# Nanobody mutants against an AMED_5909 family protein

Target, an AMED_5909 family protein from Actinokineospora: MTRRSKPTRSPESIRTLQQAHAYLEPRRPVDSAPAVERVAFFRESARIYAAVAETDRFHHHEALYWATREREHAQAAQAELDRGKGVARVARHA

Starting nanobody, numbered sequentially along the chain: QVQLQESGGGLVQAGGSLRLSCAASGTIPSKNDSGWYRQAPGKQREWVAGINDIGLTHYADFVKGRFTISRDNAKNTVFLQMNSLKPEDTAVYYCNRWWWEGGKTINPWGKGTQVTVSS

Structure prediction before any mutation:
Amino acid sequence: MTRRSKPTRSPESIRTLQQAHAYLEPRRPVDSAPAVERVAFFRESARIYAAVAETDRFHHHEALYWATREREHAQAAQAELDRGKGVARVARHA
Amino acid sequence: QVQLQESGGGLVQAGGSLRLSCAASGTIPSKNDSGWYRQAPGKQREWVAGINDIGLTHYADFVKGRFTISRDNAKNTVFLQMNSLKPEDTAVYYCNRWWWEGGKTINPWGKGTQVTVSS
Repeated sequence: MTRRSKPTRSPESIRTLQQAHAYLEPRRPVDSAPAVERVAFFRESARIYAAVAETDRFHHHEALYWATREREHAQAAQAELDRGKGVARVARHA
Repeated sequence: QVQLQESGGGLVQAGGSLRLSCAASGTIPSKNDSGWYRQAPGKQREWVAGINDIGLTHYADFVKGRFTISRDNAKNTVFLQMNSLKPEDTAVYYCNRWWWEGGKTINPWGKGTQVTVSS
């Protein structure tokens, strides 16, 4: 039996909307993932889609749609994280 | 497996209106993304409009306020109201939906409905 190697990837090489979707789909967190993970993912995906909007001319507006969507999700996850930090501050000395 | 079916296409004179519908055969979570695309013969399929999971809408530049995307979650249906139609709007119109479920993106597509705008 063989050891699995980690796949190599480079988000800097993403230039088309299809490439962005393919890169992000296996990395997308489940809804129950920790808020900190969801914030990190949605900020990165928003950045990737916004960059693609400038390099994939035919899909400019569709890429902007996705960038906006991911940004809204990042903001929602950040708000959740901020509320959890307030509660967790009281309990963190265990 | 969710299946999508577009309807409301047909032949219309320039300046006319059509309302496209995209109905789903199964249950779709209320939080979903929806889009309309079109493809004319010999051209690449192009994105027309989208409505995201919180109801925000976006349009391709060529729409110029002539089309409106909307969604009725109770009927599990997405609409495209098309006004001031031009011959260059002639195409097969497709809808899709997007949602995340069980660690996977679910992205079904409809089979399309023909829109023909005569001068």

All structures and binding outcomes here are computed predictions, not measurements.

## CDR3 and the surface around target Trp66

Q: What does Trp98Phe do to the starting nanobody?

A: Predicted affinity falls. Binder Trp98 rests against target His21 and Trp66, while phenylalanine reaches only Trp66, so the smaller ring probably covers too little surface. The starting design stays as the parent sequence, the best so far, until a mutant scores above it.

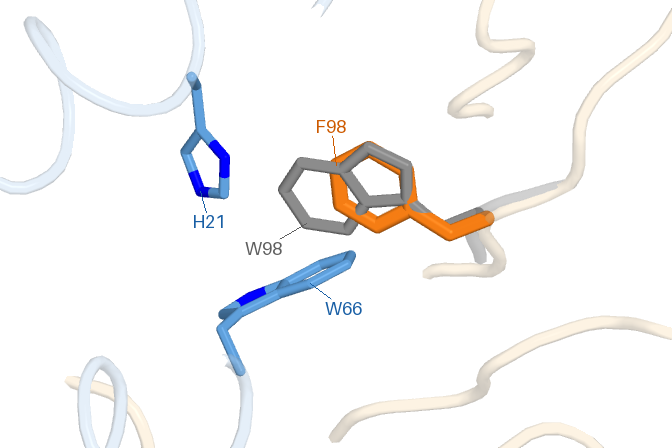
Trp98Phe beside target His21 and Trp66, with the old side chain gray, the new one orange and target residues blue. Only one of the repeated predictions is pictured each time, with dashes for its possible hydrogen bonds; a bond that most other predictions lack is treated as absent in the text.

Q: How does Thr105Leu fare?

A: It is predicted to bind far more weakly, with no reliable placement on the target. Binder Thr105 lies against target Glu25, whose carboxylate plausibly suits a small hydroxyl-bearing neighbor better than a larger, nonpolar one.

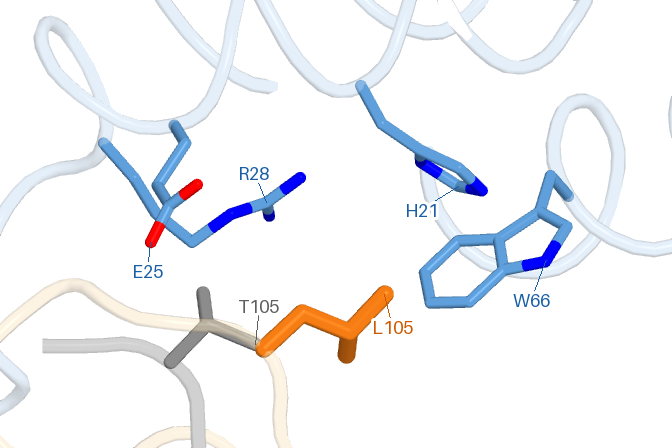
Thr105Leu with target His21, Glu25, Arg28 and Trp66.

## Around target Tyr65

Q: What follows from Ser34Ile + Gly50Trp + His58Glu?

A: Predicted binding is greatly reduced, and the complex is uncertain. In the parent, binder Ser34 and Gly50 graze target Tyr65, and binder His58 leans on it. Added bulk could crowd that ring, or the new charge could be unwelcome, but the effects cannot be separated.

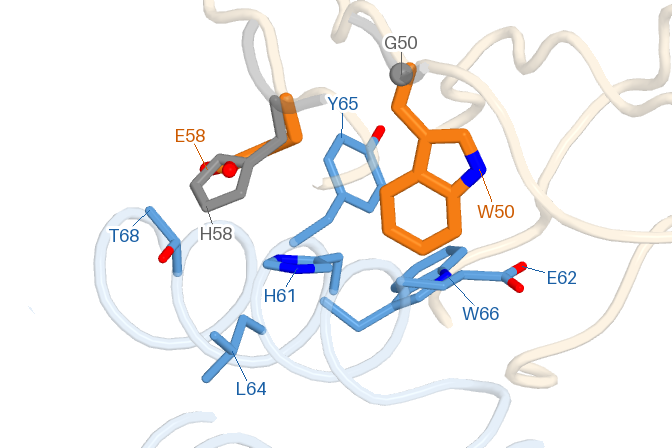
His58Glu and Gly50Trp overlaid on the parent pose near target Leu64, Tyr65 and Thr68.

Q: What about Ser34Ala + His58Gly + Trp100Tyr?

A: This mutant scores far below the parent and has no dependable pose. Glycine removes a side chain that covered target Tyr65, alanine drops a hydroxyl nearby, and tyrosine shrinks the ring that met target Arg28. Any of these could contribute.

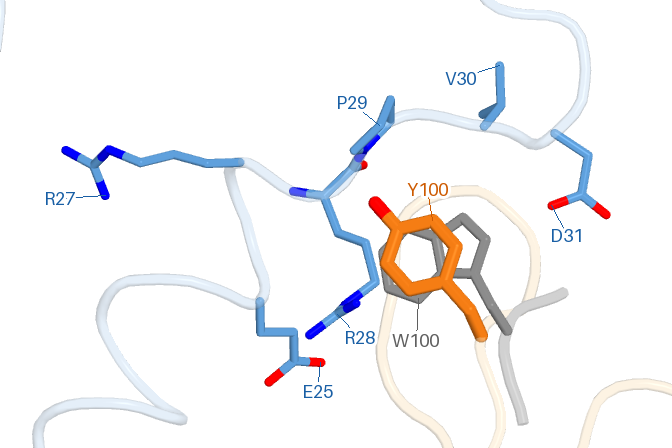
Trp100Tyr overlaid on the parent pose beside target Arg28, Pro29 and Val30.

Q: How does Asp33Tyr + Ser34Asp + Gly50Ala compare?

A: Predicted affinity is much lower, with no convincing docking. Binder Asp33 hydrogen-bonds to target Tyr65 and forms a salt bridge with target Arg69. Tyrosine cannot supply that charge, and an aspartate next door evidently does not rescue this combination, though no mutation can be blamed alone.

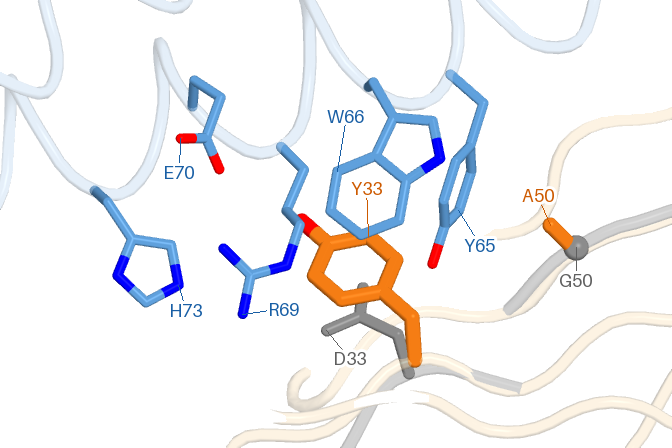
Asp33Tyr and Gly50Ala overlaid on the parent pose near target Tyr65, Trp66 and Arg69.

Q: What is the effect of His58Val?

A: Predicted affinity falls sharply, and the binding mode is unresolved. Valine is short and branches near the backbone, so it may fail to cover target Tyr65 as histidine does.

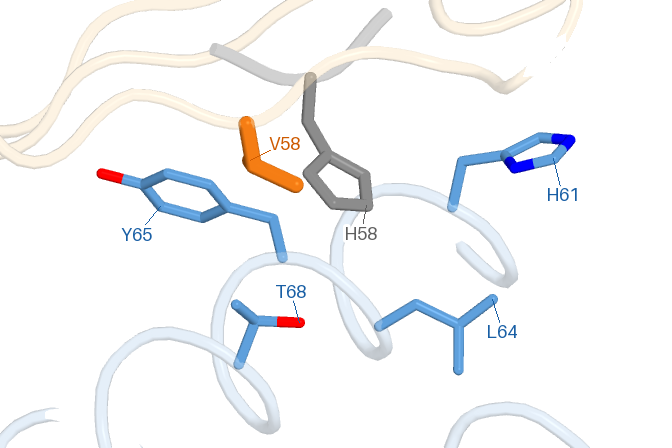
His58Val with target His61, Leu64, Tyr65 and Thr68.

## CDR2 at target Glu72

Q: What happens with Leu56Lys?

A: The mutant is predicted to bind more tightly. Leucine only rests against target Glu72, whereas lysine keeps that contact and adds a salt bridge, the likely source of the gain. The parent sequence now carries Lys56.

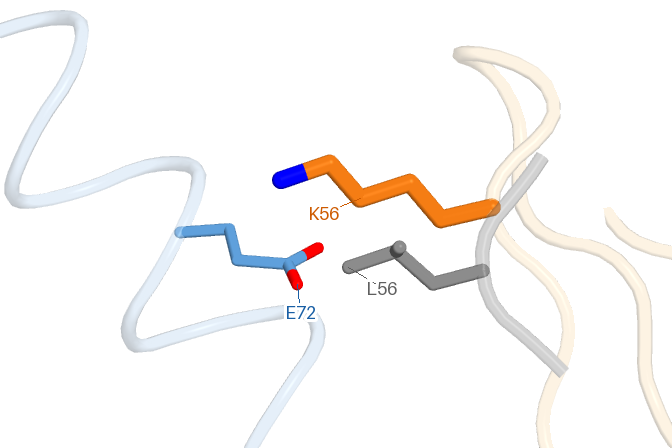
Leu56Lys beside target Glu72.

## CDR3 near target His21 and Arg28

Q: How does Trp98Phe behave in this background?

A: It scores below the parent. Binder residue 98 again keeps target Trp66 and loses His21. Binder Glu46 also leaves target Phe58, binder Thr105 leaves target Glu25, and the backbone hydrogen bond from binder Ile51 to target Tyr65 disappears, suggesting a wider loosening.

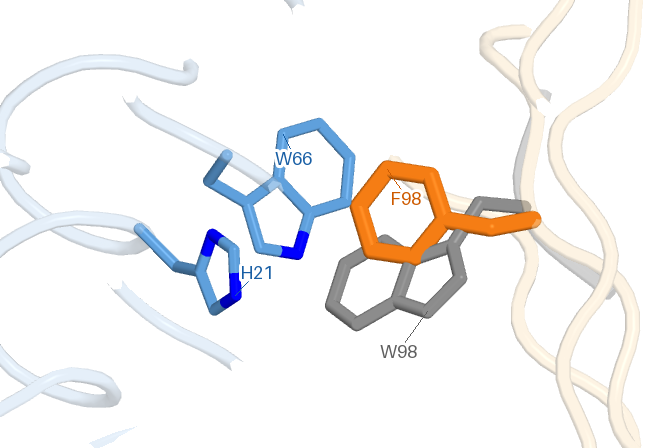
Trp98Phe with target His21 and Trp66.

Q: What does Trp100Tyr do alone?

A: Predicted binding is essentially unchanged. Tryptophan touches target Arg28, Trp66 and Arg69; tyrosine instead lies along target Arg28, Pro29 and Val30 and hydrogen-bonds to the Arg28 backbone. Binder Trp98 trades target His21 for Arg28 and Arg69, while binder Thr105 loses a backbone hydrogen bond with target Glu25. Gains and losses appear to cancel, and Trp100 stays.

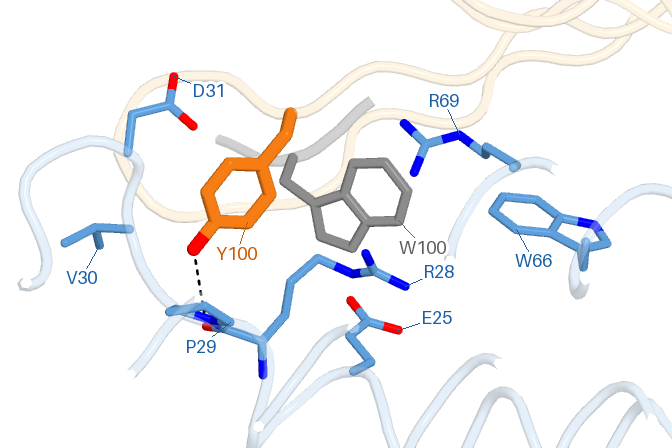
Trp100Tyr among target Arg28, Pro29, Val30, Trp66 and Arg69.

## The acidic and basic sites at target Glu72 and Arg69

Q: Where does Lys56Tyr leave the design?

A: Predicted affinity is far lower. Tyrosine still touches target Glu72 but cannot form the salt bridge, and binder Thr105 loses its backbone hydrogen bond with target Glu25. Leucine lacked the bridge too, so the rigid ring may carry its own cost.

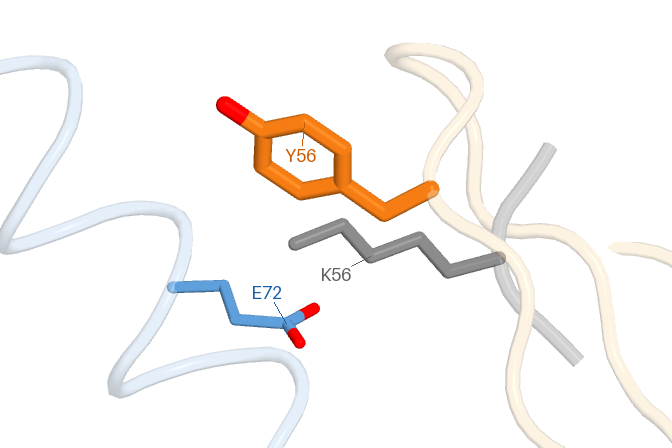
Lys56Tyr beside target Glu72.

Q: And Lys56Glu?

A: It is predicted to bind much more weakly and finds no trustworthy pose. The mutation puts a negative charge where lysine paired with target Glu72, so repulsion is the natural inference.

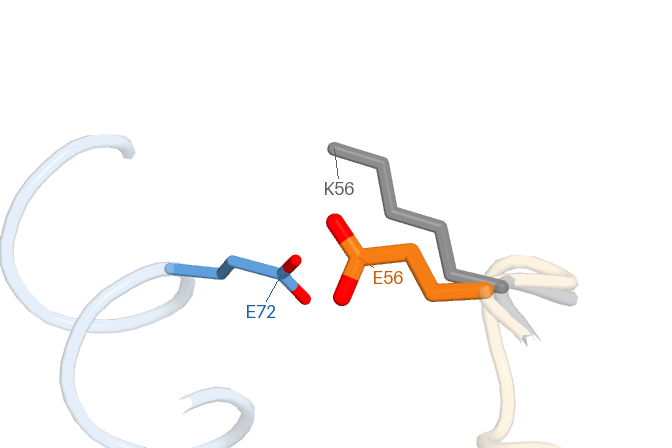
Lys56Glu overlaid on the parent pose at target Glu72.

Q: What comes of Asp33Glu?

A: Predicted binding is severely reduced. Aspartate engages target Tyr65, Trp66 and Arg69, but the pose shifts and glutamate instead hydrogen-bonds to the backbone of target His60 and His61. Binder Tyr37 loses target Glu62, and binder Gln44 loses target Phe58. The charge is conserved, so side-chain length seems critical.

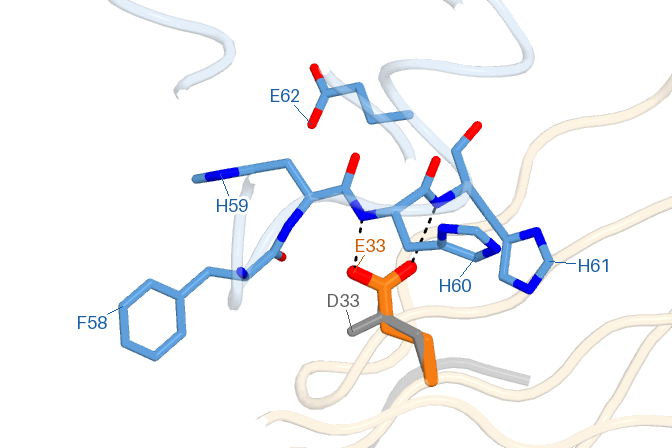
Asp33Glu with parent and mutant overlaid, near target Phe58, His60, His61 and Glu62.

## CDR3 along target Glu25 and Arg28

Q: How does Trp98Phe + Trp100Tyr + Thr105Ser perform?

A: Predicted affinity is lower. Binder Phe98 loses target His21, and binder Tyr100 hydrogen-bonds to target Arg28 but gives up Trp66 and Arg69. Serine keeps threonine's hydrogen bonds with target Glu25 without its packing. Trp98Phe alone could explain the drop, leaving serine's effect unknown.

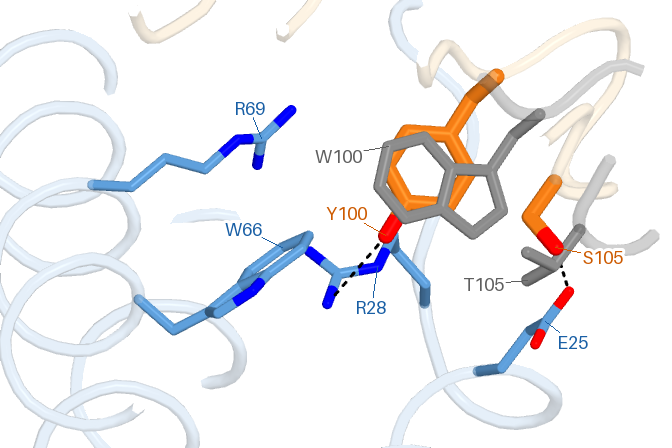
Trp100Tyr and Thr105Ser with target Glu25, Arg28, Trp66 and Arg69.

## CDR2 along the target helix

Q: What is the result of His58Asp?

A: The mutant scores well below the parent, a large drop with no settled pose. Binder His58 covers target Tyr65 and Thr68. Aspartate is shorter and charged, probably a poor match for a surface where it would have to shed water.

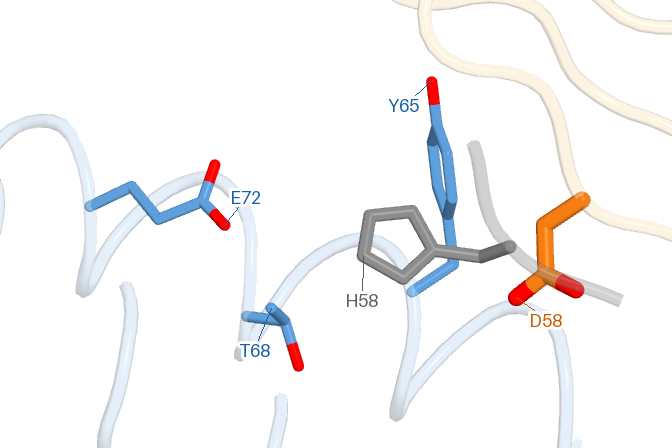
His58Asp near target Tyr65, Thr68 and Glu72.

Q: What does Asn52Asp + Lys56Pro + Trp98Ile yield?

A: Predicted affinity falls steeply, and no credible complex emerges. Binder Asn52 hydrogen-bonds to target Glu72, which aspartate could repel. Proline removes the lysine salt bridge and constrains the backbone, while isoleucine removes the ring against target His21 and Trp66. Their separate costs are unknown.

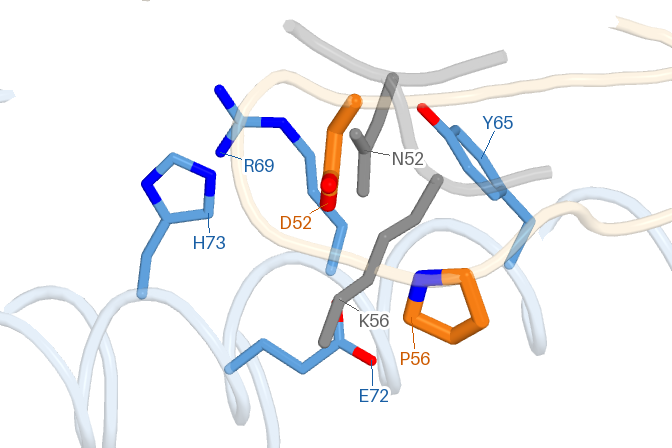
Asn52Asp and Lys56Pro near target Tyr65, Arg69, Glu72 and His73.

Q: How does Asp53Asn turn out?

A: Predicted binding is greatly reduced, leaving the pose in doubt. Binder Asp53 forms a salt bridge with target Arg69 and a hydrogen bond with target His73. Asparagine is similar in shape but neutral, which points to the charge as the important feature.

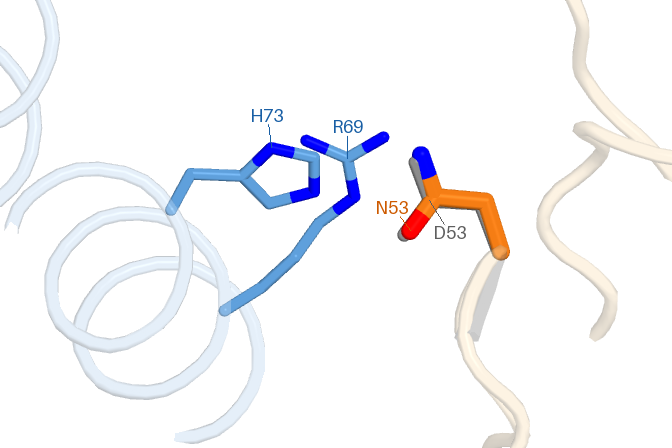
Asp53Asn overlaid on the parent pose by target Arg69 and His73.

Q: What does His58Met do?

A: Predicted affinity rises. Methionine keeps histidine's contacts with target Tyr65 and Thr68 and also reaches target Leu64, while binder Asp61 gains a backbone hydrogen bond with target His61. A long, flexible, uncharged side chain seems to fit where valine and aspartate do not. Met58 joins the parent sequence.

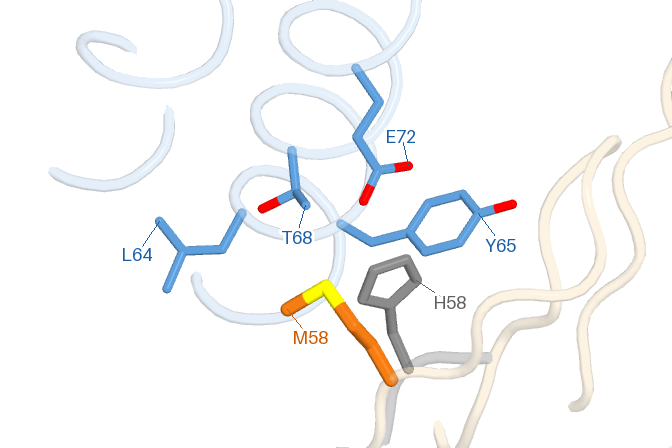
His58Met with target Leu64, Tyr65, Thr68 and Glu72.

## The CDR3 aromatic pair

Q: How does Trp98Phe + Trp100Tyr + Thr105Ser fare alongside Met58?

A: It is predicted to bind more weakly. Binder residue 98 still touches target Trp66, Tyr100 adds a hydrogen bond to target Arg28, and Ser105 hydrogen-bonds to target Glu25 without threonine's packing. Binder Ile54 and Lys56 gain contact with target Glu72 and Thr68, respectively. These contacts do not explain the drop well, and since this parent already lacks the target His21 contact, its loss cannot be the reason.

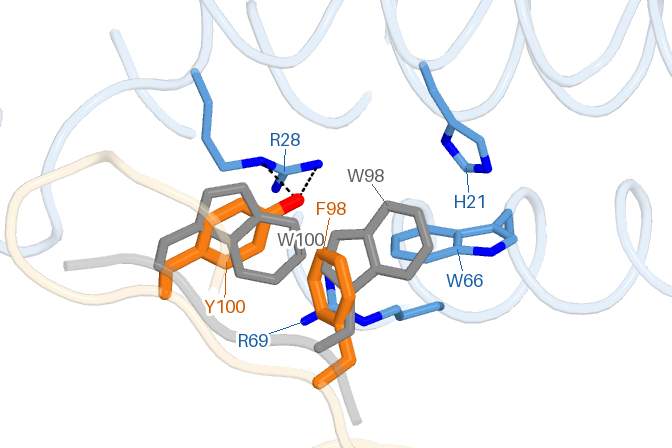
Trp100Tyr and Trp98Phe with target His21, Arg28, Trp66 and Arg69.

## CDR2 between target Tyr65 and Glu72

Q: What happens with Ile51Leu + Asn52Thr + Ile54Arg?

A: Predicted binding is improved. Binder Leu51 keeps the backbone hydrogen bond to target Tyr65. Binder Thr52 loses asparagine's backbone bond to Tyr65 but keeps the hydrogen bond to target Glu72 and nestles against Tyr65, Arg69 and Glu72. Arg54 lies against Glu72, which isoleucine only brushed, and binder Asp33 gains packing on target Tyr65.

There are costs: binder Lys56 loses its salt bridge while gaining contact with target Thr68, binder Asp53 comes near the like-charged Glu72, and binder Thr105 loses packing on target Glu25. Closer packing may outweigh these, but no single mutation can be credited. All three are kept.

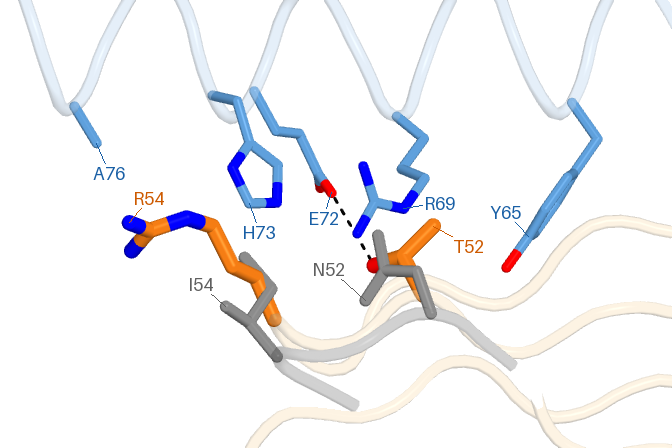
Asn52Thr and Ile54Arg near target Tyr65, Arg69, Glu72 and His73.

## What the target wants

The best design carries Ile51Leu + Asn52Thr + Ile54Arg + Leu56Lys + His58Met. It scores far above the start, and its interface is predicted with confidence.

Final sequence: QVQLQESGGGLVQAGGSLRLSCAASGTIPSKNDSGWYRQAPGKQREWVAGLTDRGKTMYADFVKGRFTISRDNAKNTVFLQMNSLKPEDTAVYYCNRWWWEGGKTINPWGKGTQVTVSS

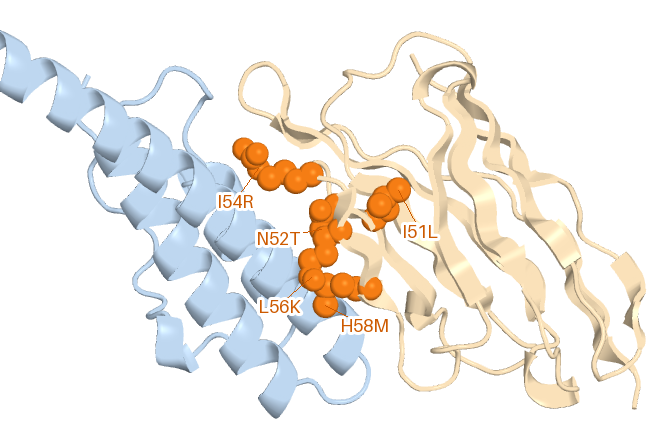
The final complex, with the target pale blue, the binder pale orange and side chains that differ from the start as orange spheres.

The predictions favor aspartate at binder positions 33 and 53, both paired with target Arg69. Near target Glu72, they favor lysine at binder 56, although its salt bridge does not persist, and Leu51, Thr52 and Arg54 as a group. Target Leu64, Tyr65 and Thr68 suit a long, nonpolar methionine at binder 58.

In CDR3, the predictions favor tryptophan at 98 against target Trp66, accept tryptophan or tyrosine at 100 by target Arg28, and prefer threonine to leucine at 105 by target Glu25. Framework residues also carry the interface, though none was varied: binder Tyr37, Trp47 and Asp61 meet the target's His61 and Glu62 region, and binder Gln44 and Glu46 meet target Phe58.

The changes the predictions disfavor are lengthening binder Asp33, neutralizing Asp53, shrinking Trp98, placing glutamate or tyrosine at 56, and placing a short or acidic side chain at 58.